# Editing a minibinder against a YdhG-like protein

The starting design is a 67-residue minibinder that lays two helices against its target, a YdhG-like domain-containing protein from Bacteroidota.

Target sequence: MPLKKLSLRGKAEVDEFINQLNHPYKEEILLLRSIIINANSNIAERVKWNAPSFYSKKDMAAFNLRAKGYVQIIFIFHDGKMIEDPSFLQGSWKDRREARFYGVEDIKMKRSALEQFVNDWLSL

Starting binder: SPLTDKEQREQDARFMLPYFRRKMRRLLKAGDKEGAADLREEISDYADLVRSQGGDTKGLEELAKEQ

On binder helix 1, D12 and F15 meet target R66, while M16 and Y19 rest against target N50. On helix 2, E42, D45 and Y46 gather around target W49, and binder L49, S52 and Q53 reach a patch formed by target I76, W93, D95 and R96.

All structures and binding outcomes here are computed predictions, not assay results. Each trial edits the current lead, the best binder so far.

## Trial 1

How do Q8→Y and D45→G affect binding?

Prediction: Binding is greatly impaired. Binder Q8 only grazes the target, but D45 forms a salt bridge with target K48. Glycine removes that charge and tends to loosen helices, which may be why the variant cannot be placed reliably, although Y8 could contribute.

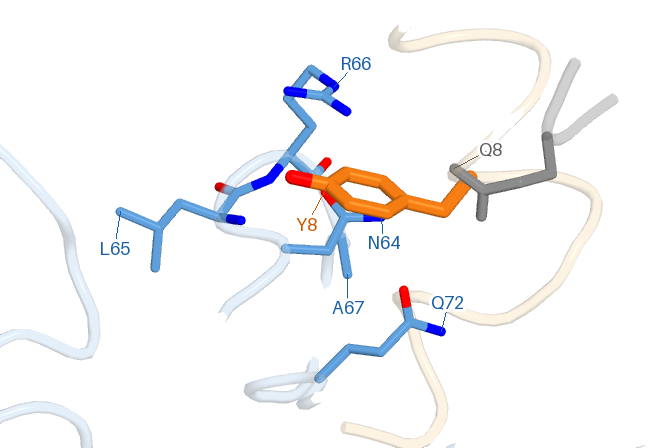
Q8→Y is overlaid on the earlier pose near target N64, R66 and Q72, with the old side chain gray, the new orange and target residues blue. In every panel, a dashed line is a polar contact in that particular model; the text follows the consensus of the predictions, so the two can differ.

## Trial 2

Do D48→Y and L49→Q improve on the current lead?

Prediction: No, binding declines sharply, and no dependable complex emerges. Binder L49 nestles against target I76 and R96, whereas D48 merely brushes the latter. Polar glutamine plausibly suits that partly hydrophobic patch poorly, but the edits are not separated.

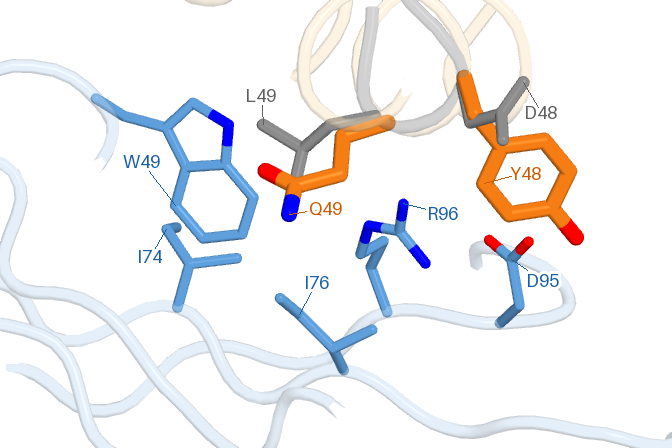
L49→Q and D48→Y are overlaid on the earlier pose near target W49, I76 and R96.

## Trial 3

If we introduce S1→T, Y19→L and D45→W, does binding go down?

Prediction: Yes, it drops. Position 1 stays off the interface, and L19 still meets target N50. Binder W45 gives up the salt bridge and reaches target I74, I76 and R96, while binder L49 loses target I76 and contacts from D5 and M16 also lapse. The new contacts apparently fail to repay the losses.

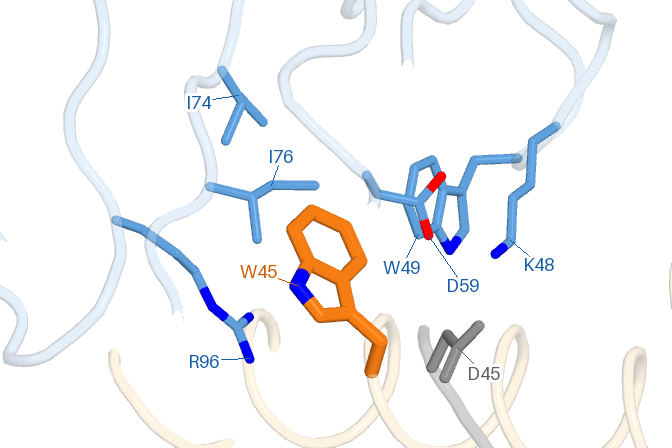
D45→W is shown with target K48, W49, I74, I76 and R96.

## Trial 4

What do Q8→M and F15→E do to binding?

Prediction: They impair it. In the current lead, F15 lies against target R66 and Q8 skims target N64 and Q72. The variant's placement is uncertain, so contacts cannot tell us which edit matters.

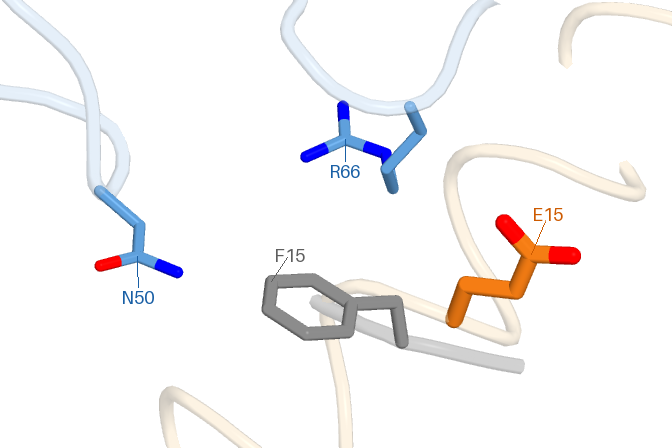
F15→E is shown with target N50 and R66.

## Trial 5

Does the Q11→E version bind better than the current lead?

Prediction: Yes, binding improves greatly, and this becomes the current lead. Neither side chain holds a steady target contact, and binder M16 loses touch with target R66, so contacts do not explain the gain. A negative charge near that arginine might help.

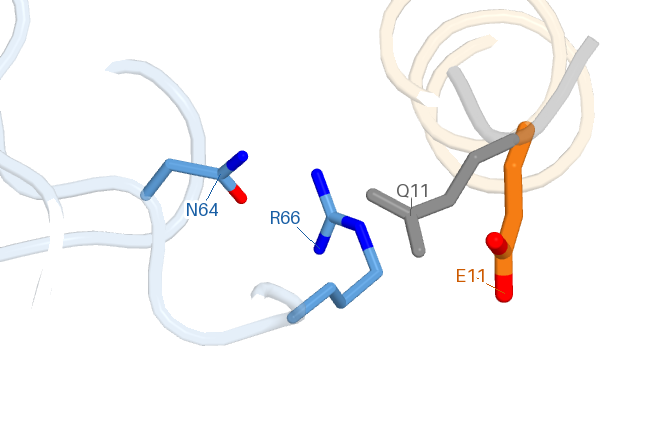
Q11→E is shown with target N64 and R66.

## Trial 6

Does binding fall with F15→S and E42→G?

Prediction: Yes, it falls steeply, leaving no trustworthy arrangement. Binder E42 rests against target K48 and W49 and hydrogen-bonds with the latter, while F15 covers target R66. Shrinking both side chains probably strips support from both helices at once.

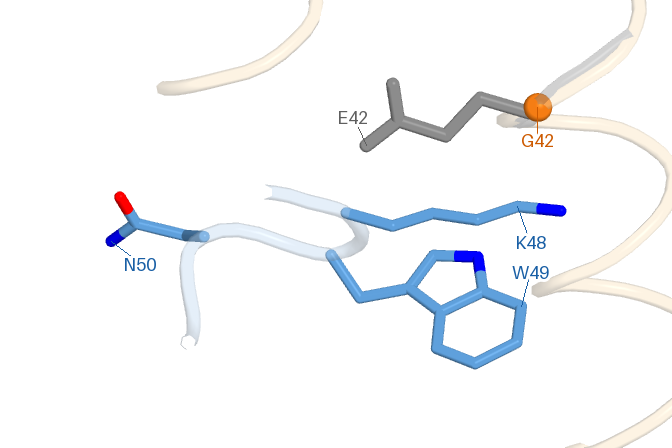
E42→G is overlaid on the earlier pose near target K48, W49 and N50.

## Trial 7

What is the binding outcome of F15→V, P18→A and Q53→S?

Prediction: Binding improves, and all three edits join the current lead. Binder V15 keeps contact with target R66, S53 largely withdraws from target W93 and R96, and D12 gains a hydrogen bond to target N64 as Q8 loses one to target Q72. Position 18 makes no lasting contact, but replacing proline may steady helix 1. No single edit can take the credit.

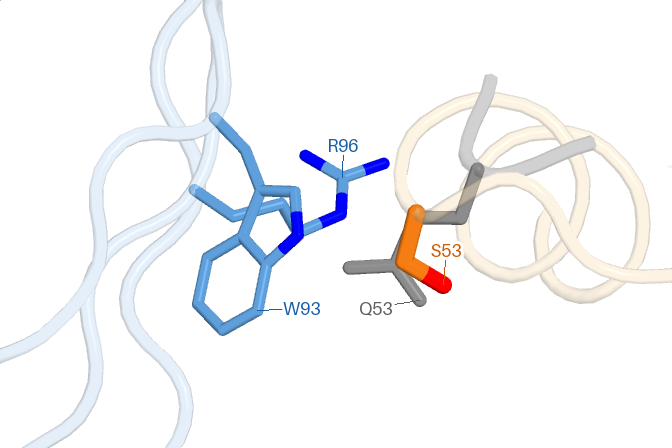
Q53→S is shown with target W93 and R96.

## Trial 8

Compared with the current lead, does E11→Q improve binding?

Prediction: No, binding is about on a par, and E11 stays. Binder E11 now forms a salt bridge with target R66, which glutamine gives up at little apparent cost. The value of this charge seems to depend on the surrounding sequence.

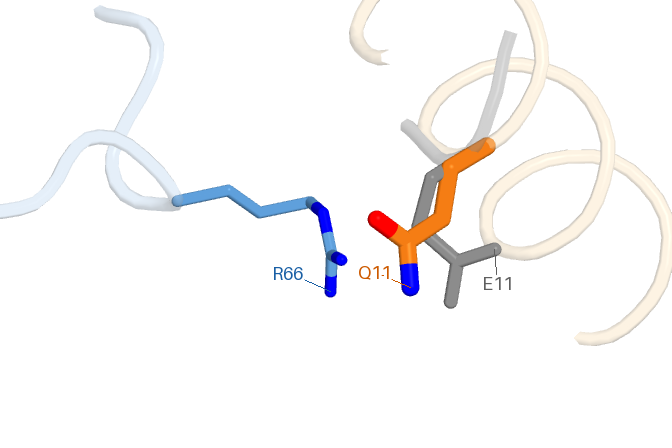
E11→Q is shown with target R66.

## Trial 9

If we make E42→I and Y46→V, does binding weaken?

Prediction: Yes, severely, and the binder finds no convincing position. Both original residues lie against target W49. Isoleucine cannot reproduce the glutamate side chain's hydrogen bond to the target backbone, and both replacements branch close to their own backbone, which may strain helix 2.

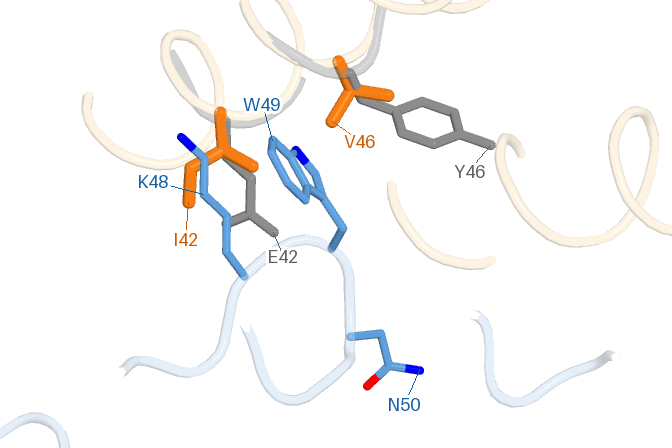
E42→I and Y46→V are overlaid on the earlier pose near target K48, W49 and N50.

## Trial 10

How does binding respond to D12→N, Y19→M and D45→E?

Prediction: It is greatly impaired. Binder N12 hydrogen-bonds to target R66 but loses the salt bridge there and the bond to target N64. Binder E45 keeps its salt bridge to target K48 yet no longer fits snugly against that residue or target W49, while M19 still meets target N50. Exact charge and length may matter even in conservative swaps.

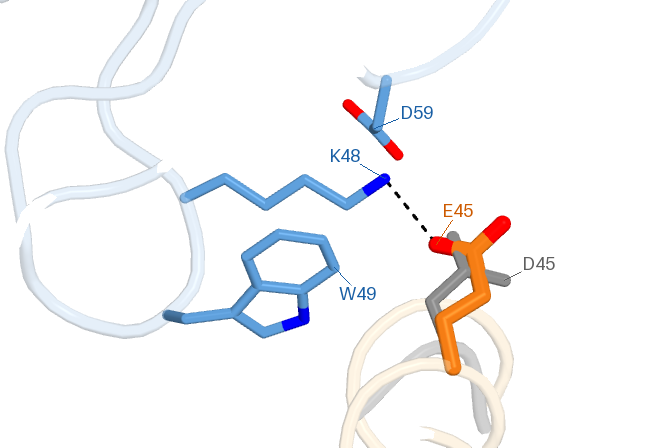
D45→E is shown with target K48, W49 and D59.

## Trial 11

Does V15→W strengthen binding over the current lead?

Prediction: No, binding is much the same, and V15 stays. Both side chains lean on target R66, so the large ring seems to add little to what valine supplies.

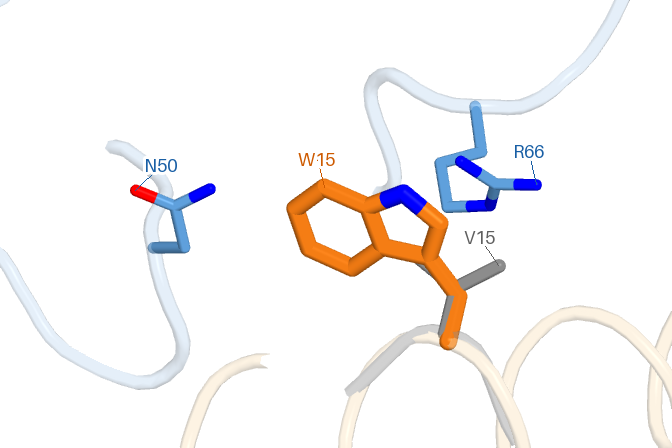
V15→W is shown with target N50 and R66.

## Trial 12

Does binding go down with V15→E, Y19→F and L39→A?

Prediction: Yes, by a wide margin, and the variant's contacts cannot be read reliably. Binder V15 and Y19 touch target R66 and N50 respectively. Binder L39 has no stable target partner, so any role it plays is probably indirect.

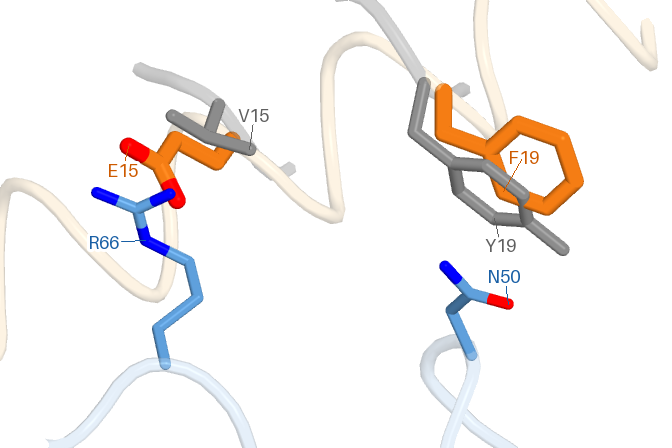
Y19→F and V15→E are overlaid on the earlier pose near target N50 and R66.

## Trial 13

What happens to binding with Y46→I and L49→M?

Prediction: It is heavily impaired, with no well-defined complex. Binder Y46 and L49 both press against target W49, and L49 also reaches target I76 and R96. The replacements are hydrophobic, suggesting that shape matters at one or both positions.

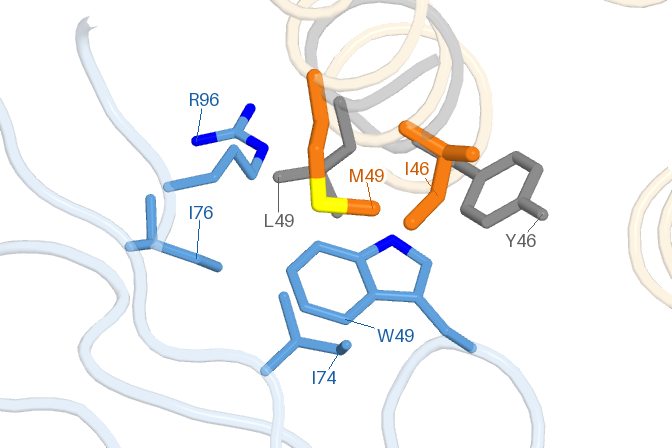
L49→M and Y46→I are overlaid on the earlier pose near target W49, I76 and R96.

## Trial 14

Do V15→E and D48→S give better binding than the current lead?

Prediction: No, binding is roughly level, and neither edit is kept. Binder E15 adds a salt bridge to target R66, while S48 gives up a glancing contact with target R96. With binder E11 and D12 already near target R66, another acid may be redundant.

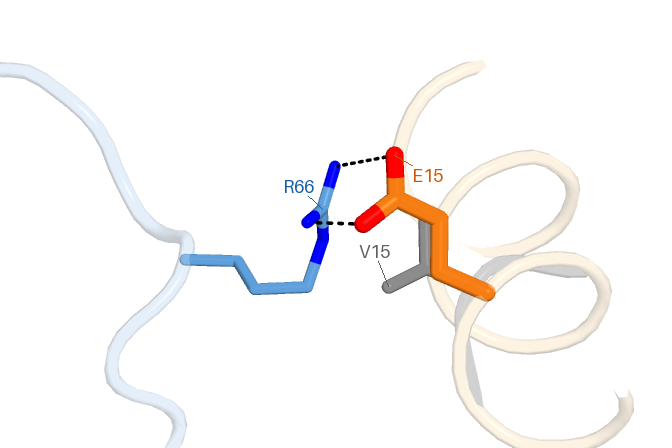
V15→E is shown with target R66.

## Trial 15

If we introduce V15→E and Y19→F, does binding drop?

Prediction: No, it holds about steady, and the current lead is unchanged. Binder E15 and F19 preserve the contacts with target R66 and N50. Trial 12 differs only by L39→A, which implicates that edit in the large loss there, perhaps because leucine supports the binder's own fold.

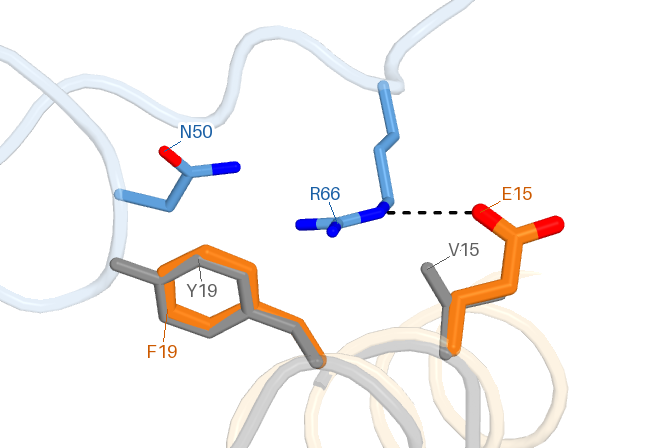
V15→E and Y19→F are shown with target N50 and R66.

## Trial 16

How do R9→L, M16→D and E42→N affect binding?

Prediction: Binding is greatly impaired, and the binder sits in a new orientation. Position 9 leaves target W93, and N42 hydrogen-bonds to target K48 in place of target W49. Binder D16 gains hydrogen bonds to the backbone of target W49 and N50, which apparently do not compensate.

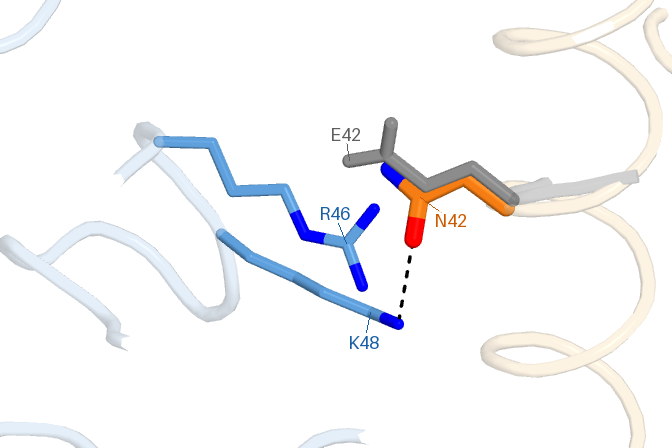
E42→N is shown near target R46 and K48, with the old binder overlaid on the new pose.

## Trial 17

Does the version with Y19→F and S53→Y improve on the current lead?

Prediction: Yes, binding improves, and both edits are carried forward. Binder Y53 lies against target W93 and R96, where serine hardly reaches, and binder L49 gains a backbone hydrogen bond to target R96. An aromatic ring suits both tryptophan and the flat end of arginine. Since F19 simply keeps its contact with target N50, Y53 is the likelier contributor, though it is not tested alone.

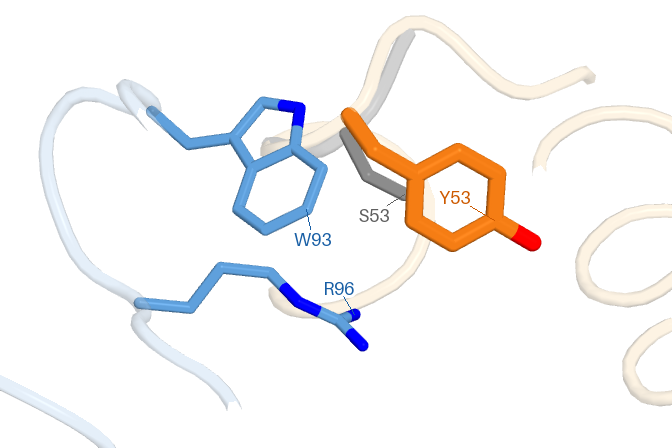
S53→Y is shown with target W93 and R96.

## Trial 18

Does binding decrease with D5→I and D45→P?

Prediction: Yes, it plunges, and the binder's position becomes uncertain. The edits remove the acids that pair with target R100 and K48 respectively. Proline may also distort helix 2 just where it meets target W49.

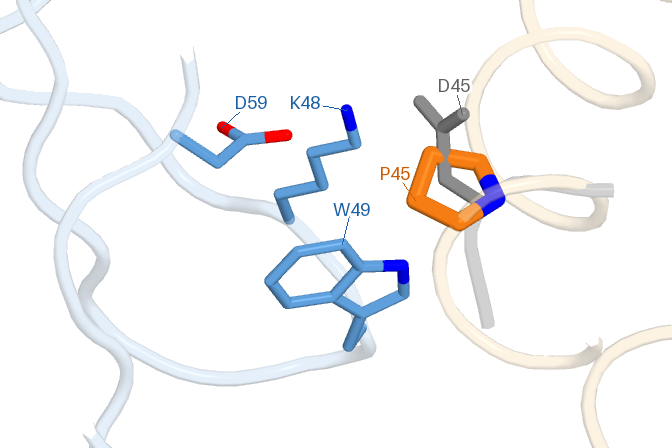
D45→P is overlaid on the earlier pose near target K48, W49 and D59.

## The final design and what the target favors

The best design overall comes from trial 17 and is predicted to bind far better than the start, with a confidently modelled interface. Its net edits are Q11→E, F15→V, P18→A, Y19→F and Q53→Y.

Final binder: SPLTDKEQREEDARVMLAFFRRKMRRLLKAGDKEGAADLREEISDYADLVRSYGGDTKGLEELAKEQ

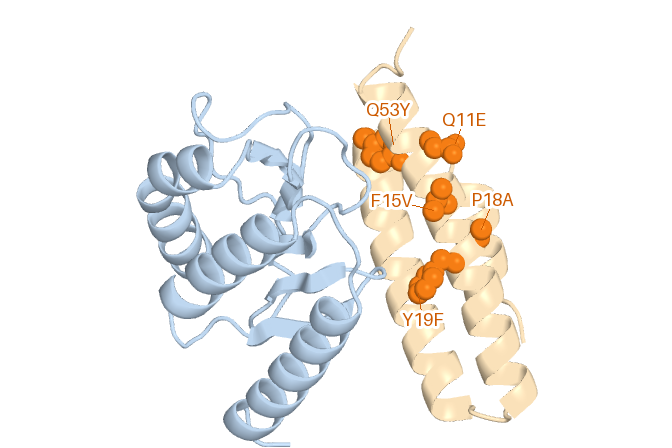
The whole final complex shows the target in pale blue, the binder in pale orange and side chains that differ from the start as orange spheres.

The predictions favor a closely fitted helix 2 around target K48 and W49: binder E42 for hydrogen bonds, D45 for a salt bridge, aromatic Y46, and L49 reaching target I76. Every variant altering these positions fares worse, although each carries several edits. Farther along, binder S52 hydrogen-bonds to target D95, and aromatic Y53 appears to suit target W93 and R96.

On helix 1, the favored design offers complementary charges, with D12 facing target R66, D5 facing target R100 and R9 facing target E98. Binder M16 adds nonpolar contact with target W49 and N50, and E11 helps greatly in one background but little in another. Position 15 accepts valine, tryptophan or glutamate, while position 19 accepts tyrosine or phenylalanine.

The predictions argue against glycine or proline in the contact helices, against trimming binder L39, and against trading the fit around target W49 for side chains that are merely similar or larger.